Client: A tyrosine shares a helix with several arginines at this site. The target is a Hibiscus syriacus sequence annotated as "BED zinc finger, hAT family dimerization domain".

Target: MDVRKTVVVVEDVDVSRSALQWCLSNLLRYSDSLTLLHVFSATKSMSKRKARMLRLQGYQLALSFKKICNFNFFNTNIEMIVTVGDREGRKIVAMVRDIGASAFVVGLHHQSFLYK

Starting minibinder: MKKIYAAYFDPDDEEKENVLELGKKFKLLDILQVEAKGYGEGLGRAIFEVDEEDEEEFEKALDDLEYVIEELDLTPEEAIKEFREIVKEINGN

Consultant: Every structure and outcome here is computed, with no lab measurement behind it. Each trial is made from, and compared with, the best design so far, called the reference.

Client: Does Glu15Asp reduce the binder's affinity?

Consultant: No, it raises predicted affinity and is carried forward. The shorter acid, in the binder's first helix, keeps its salt bridge to target Arg52, which binder Asp10 now also reaches. Shortening may help the acids share that arginine.

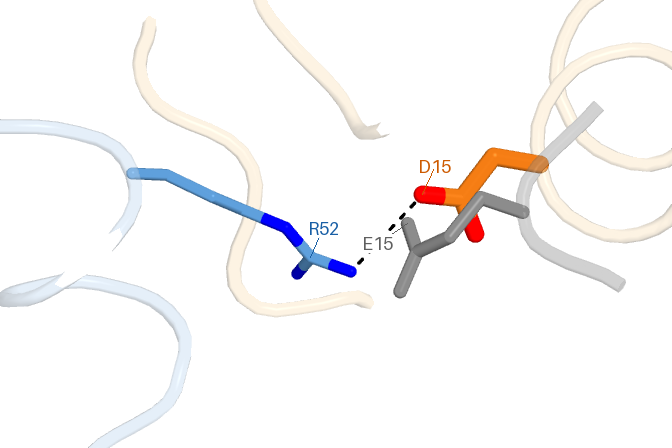
Glu15Asp beside target Arg52, with the old side chain gray, the new one orange and target residues blue. Here and below, any dashes link polar atoms that lie close in one sampled model; some don't hold up in repeat predictions, and the text doesn't count them.

Client: Summarise the consequence of Val34Ile, Gly38Ile and Gly42Pro together.

Consultant: Enhanced predicted binding, so all three enter the reference. Strand residue Ile34 still rests against target Tyr59, while loop residue Ile38 finds no lasting partner. Pro42 gains a backbone hydrogen bond to target Arg55. Proline may steady the loop, but no substitution can be credited alone.

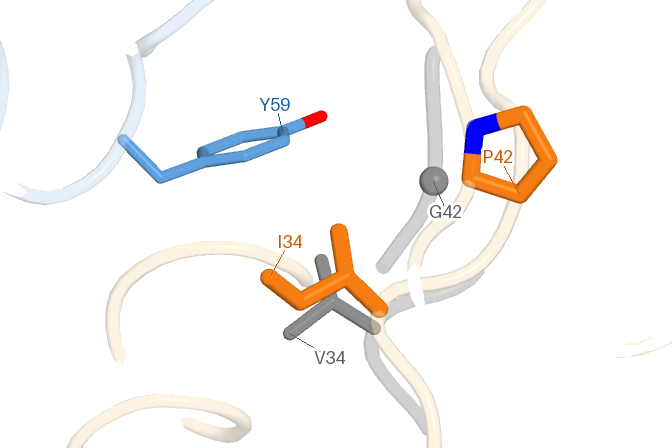
Val34Ile and Gly42Pro with target Tyr59.

Client: Would I regret ordering Tyr39Phe with Tyr67Asn?

Consultant: Probably; predicted binding gets far worse. Lacking the hydroxyl, Phe39 loses the hydrogen bond to target Asp98's backbone, and contact with target Ile81 goes too. Asn67 only grazes target Arg52, where the ring used to lie. Either loop change could be responsible.

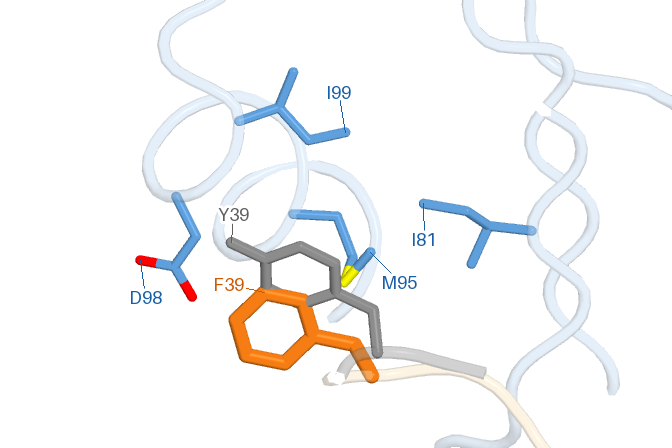
Tyr39Phe with target Ile81, Met95, Asp98 and Ile99.

Client: Phe26Tyr would impair recognition of the target. True?

Consultant: Not true; predicted recognition stays about steady, and the reference stands. Neither ring engages the target from this loop, which probably explains the indifference.

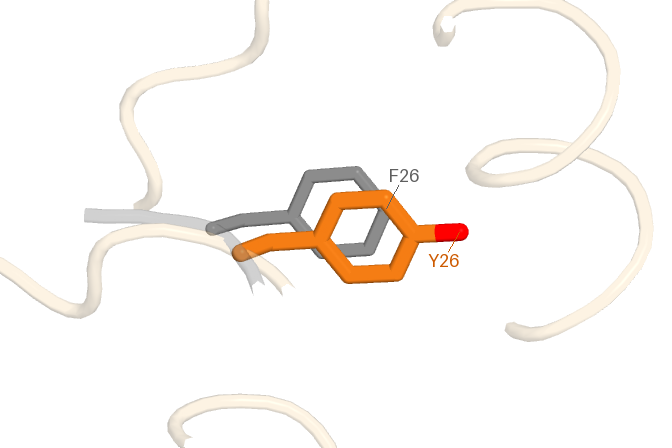
Phe26Tyr, with no target residue near enough to draw.

Client: Is binding worse or better with Leu43Val?

Consultant: Far worse, as modelled. On the binder's third strand, leucine lies against target Arg55 and Leu56; valine keeps Arg55 but trades Leu56 for Tyr59. The shorter side chain probably cannot fill the same hydrophobic space.

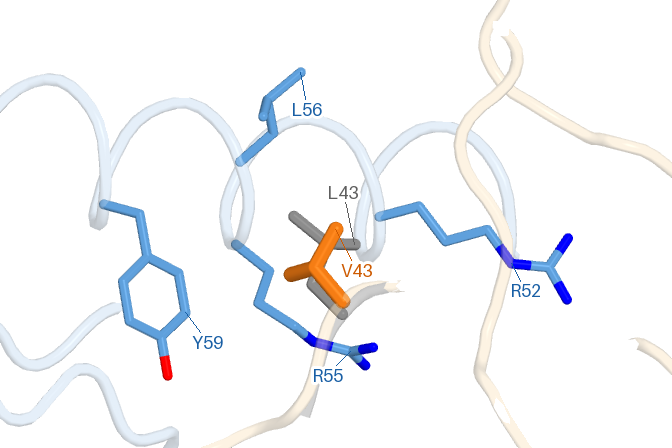
Leu43Val with target Arg52, Arg55, Leu56 and Tyr59.

Client: Does Asp10Glu with Glu70Pro reduce affinity?

Consultant: Yes, predicted affinity falls. Loop residue Glu10 retains salt bridges to target Arg52 and Arg55, and Pro70 meets target Leu56. However, binder Leu65 and Tyr67 lose hold of Arg52. Proline may distort the fourth strand, or the longer acid may fit poorly.

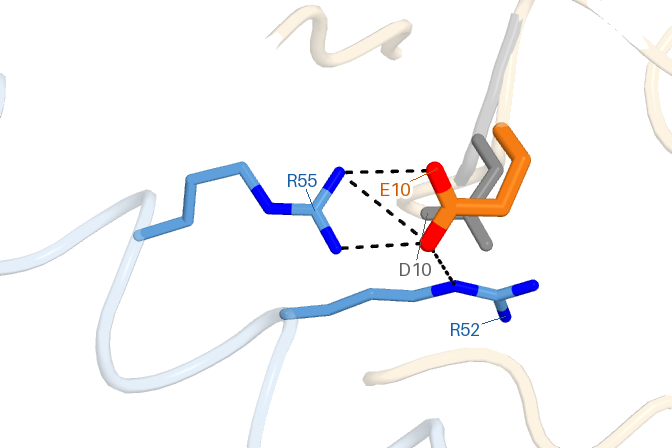
Asp10Glu with target Arg52 and Arg55.

Client: Summarise what Leu65Glu does to binding.

Consultant: Essentially unaltered predicted binding, so leucine stays. This second-helix position hydrogen-bonds to target Arg52 through its backbone, which either residue can do.

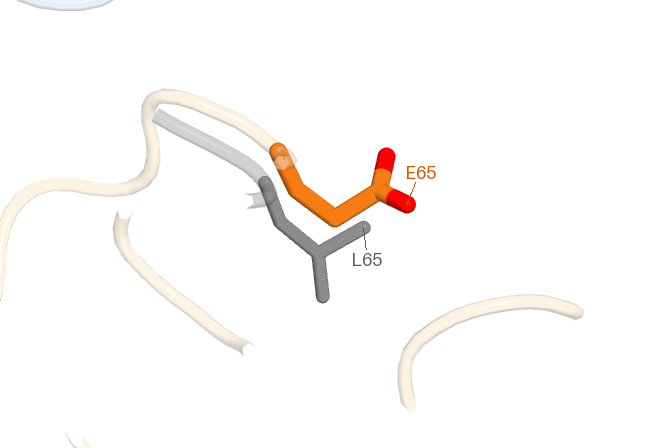
Leu65Glu, with no target residue within drawing range.

Client: Is Asp10Gln something I'd regret ordering?

Consultant: Probably; binding is expected to worsen. Glutamine hydrogen-bonds to target Arg55 but gives up the salt bridges to Arg52 and Arg55. A neutral amide seems a poorer partner for these positive charges, even with new salt bridges forming elsewhere.

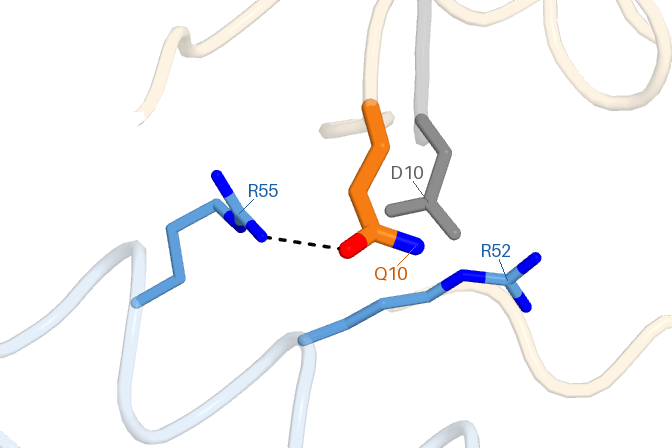
Asp10Gln with target Arg52 and Arg55.

Client: Asp10Trp would impair recognition. True?

Consultant: True, predicted recognition suffers greatly. The binder can no longer be placed reliably, so its new contacts are unknown. Plausibly, a bulky, uncharged ring cannot replace a small acid beside target Arg52 and Arg55.

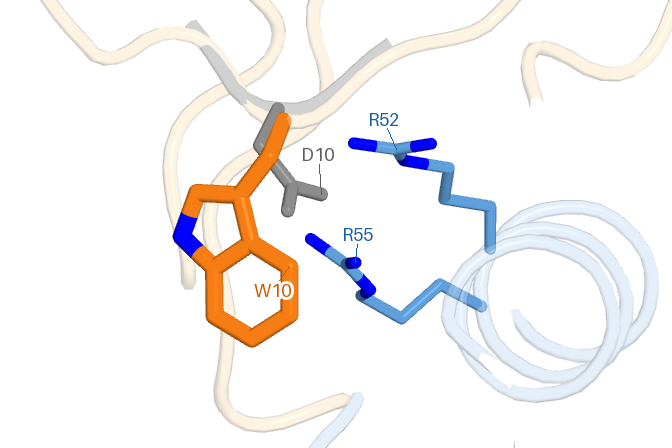
Asp10Trp laid onto the earlier design's pose, with target Arg52 and Arg55.

Client: Is binding worse or better with Arg45Gln?

Consultant: Better, by prediction, and it becomes the reference. Neither residue at this third-strand position holds on to the target, so contacts don't explain the gain. Removing positive charge might ease the approach to an arginine-rich surface.

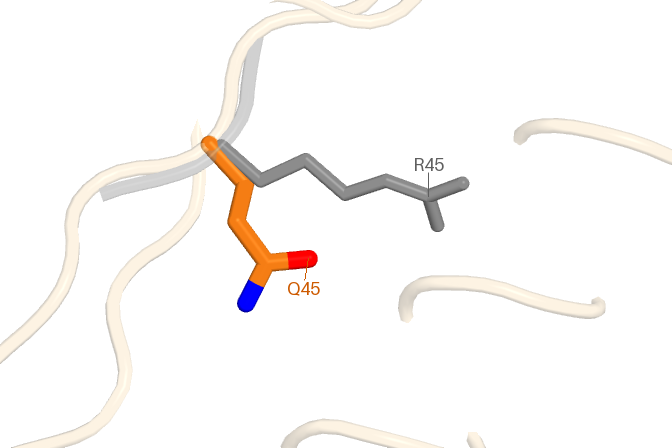
Arg45Gln, with no target residue close enough to show.

Client: Does combining Tyr8His, Asp10Glu and Leu43Asp reduce affinity?

Consultant: Yes, predicted affinity drops sharply, and no trustworthy arrangement emerges. In the reference, binder strand residues Tyr8 and Leu43 cover target Leu56, while Asp10 pairs with target Arg52 and Arg55. More polar side chains may suit that leucine badly, but the three effects are entangled.

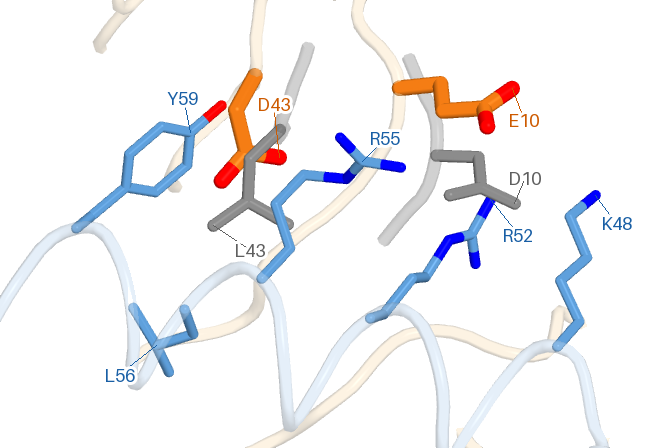
Leu43Asp and Asp10Glu with target Lys48, Arg52, Arg55, Leu56 and Tyr59.

Client: Sum up the consequence of Glu70Gln.

Consultant: About the same computed binding, so the reference holds. The glutamate has no stable target partner, and glutamine merely brushes target Gln60, suggesting this charge matters little.

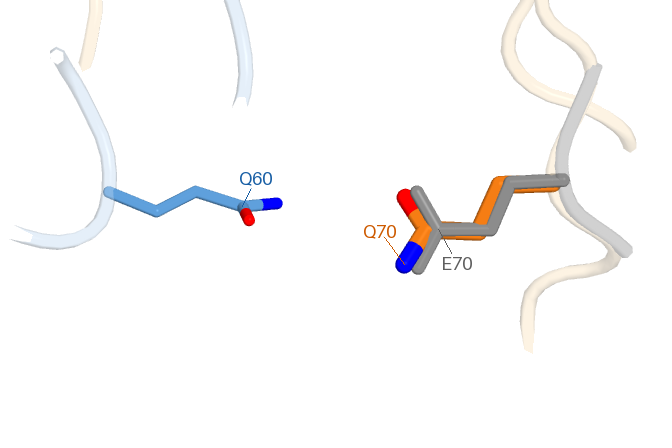
Glu70Gln with target Gln60.

Client: Would I regret ordering Tyr8Phe with Glu66Asn?

Consultant: Probably; modelled binding gets worse, and the binder sits differently. Phe8 keeps target Leu56 and adds Tyr59. Binder loop residue Glu66 holds target Lys48, Arg49 and Arg52, whereas Asn66 only skims target Lys66 and Ile78. Losing the acid may release that basic patch, though Phe8 could contribute.

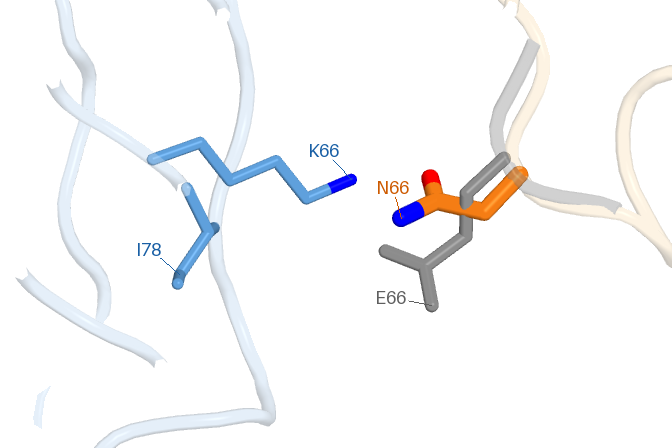
Glu66Asn with target Lys66 and Ile78, the old binder laid onto the new pose.

Client: Leu32Gln with Tyr39Asp would impair recognition. True?

Consultant: Not true; predicted recognition improves, and both join the reference. Binder strand position 32 has no steady contact either way. Asp39 gives up target Ile81 and Asp98, keeps Thr83 and Met95, and gains a salt bridge to Lys91. Binder Ile38 now settles against target Met95 and Ile99. These gains may outweigh the lost ring, although neither substitution is tried alone.

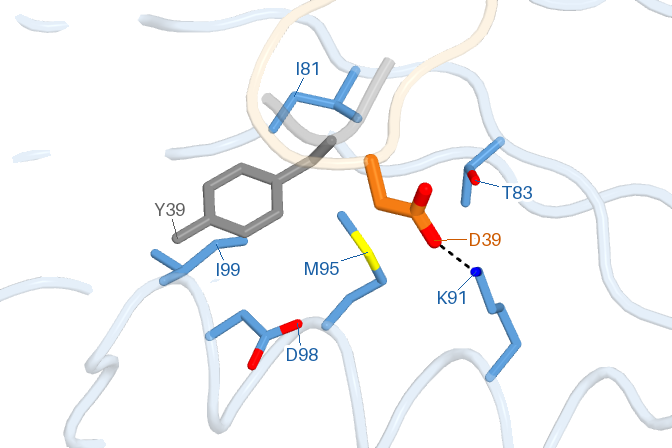
Tyr39Asp with target Ile81, Thr83, Lys91, Met95, Asp98 and Ile99.

Client: Is binding worse or better with Ile90Gln?

Consultant: Far worse, in the prediction. From the binder's third helix, isoleucine nestles against target Tyr59, Leu63 and Met80. Glutamine loses Leu63 and adds a hydrogen bond to Met80's backbone, apparently poor compensation for putting an amide on a hydrophobic patch.

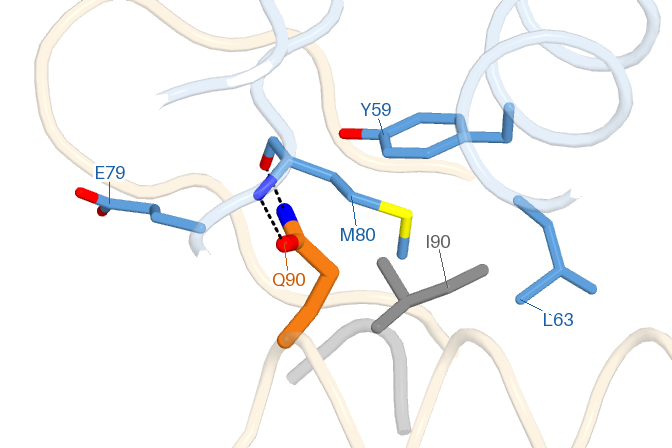
Ile90Gln with target Tyr59, Leu63, Glu79 and Met80.

Client: Does Glu66Asp reduce affinity?

Consultant: No, predicted affinity stays about level, and glutamate is retained. Aspartate keeps the backbone hydrogen bond to target Arg52, loses contact with Lys48 and gains a salt bridge to Arg49, seemingly an even exchange.

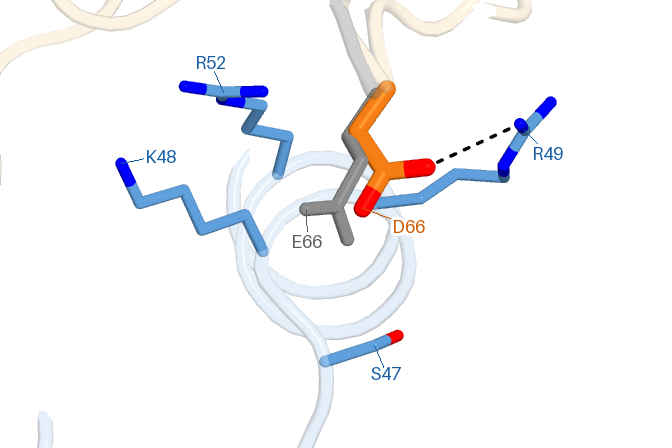
Glu66Asp with target Ser47, Lys48, Arg49 and Arg52.

Client: Which design comes out best?

Consultant: The one carrying Glu15Asp, Leu32Gln, Val34Ile, Gly38Ile, Tyr39Asp, Gly42Pro and Arg45Gln. Its predicted binding is far better than the starting design's, and its interface is modelled with confidence.

Final design: MKKIYAAYFDPDDEDKENVLELGKKFKLLDIQQIEAKIDGEPLGQAIFEVDEEDEEEFEKALDDLEYVIEELDLTPEEAIKEFREIVKEINGN

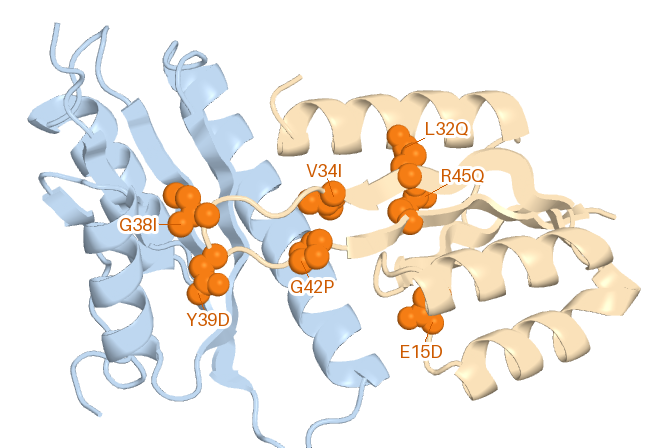
The final complex, with the target pale blue, the binder pale orange and side chains that differ from the start as orange spheres.

Client: So what does this target want from a binder?

Consultant: The predictions favor acids facing the target's basic helix: short ones at binder positions 10 and 15 around target Arg52 and Arg55, and either acid at binder position 66 near target Arg49. They also favor hydrophobic side chains with enough reach, namely binder Leu43 on target Leu56, and binder Ile90 on target Tyr59, Leu63 and Met80.

The binder loop carrying Ile38, Asp39 and Pro42 supplies hydrophobic contact, a salt bridge and backbone hydrogen bonds, though those substitutions are favored only in combinations. Away from the contacts, glutamine is preferred to arginine at binder position 45.

On the binder, the predictions argue against a neutral or bulky residue at 10, a shorter one at 43 and a polar one at 90, even when it offers a new hydrogen bond.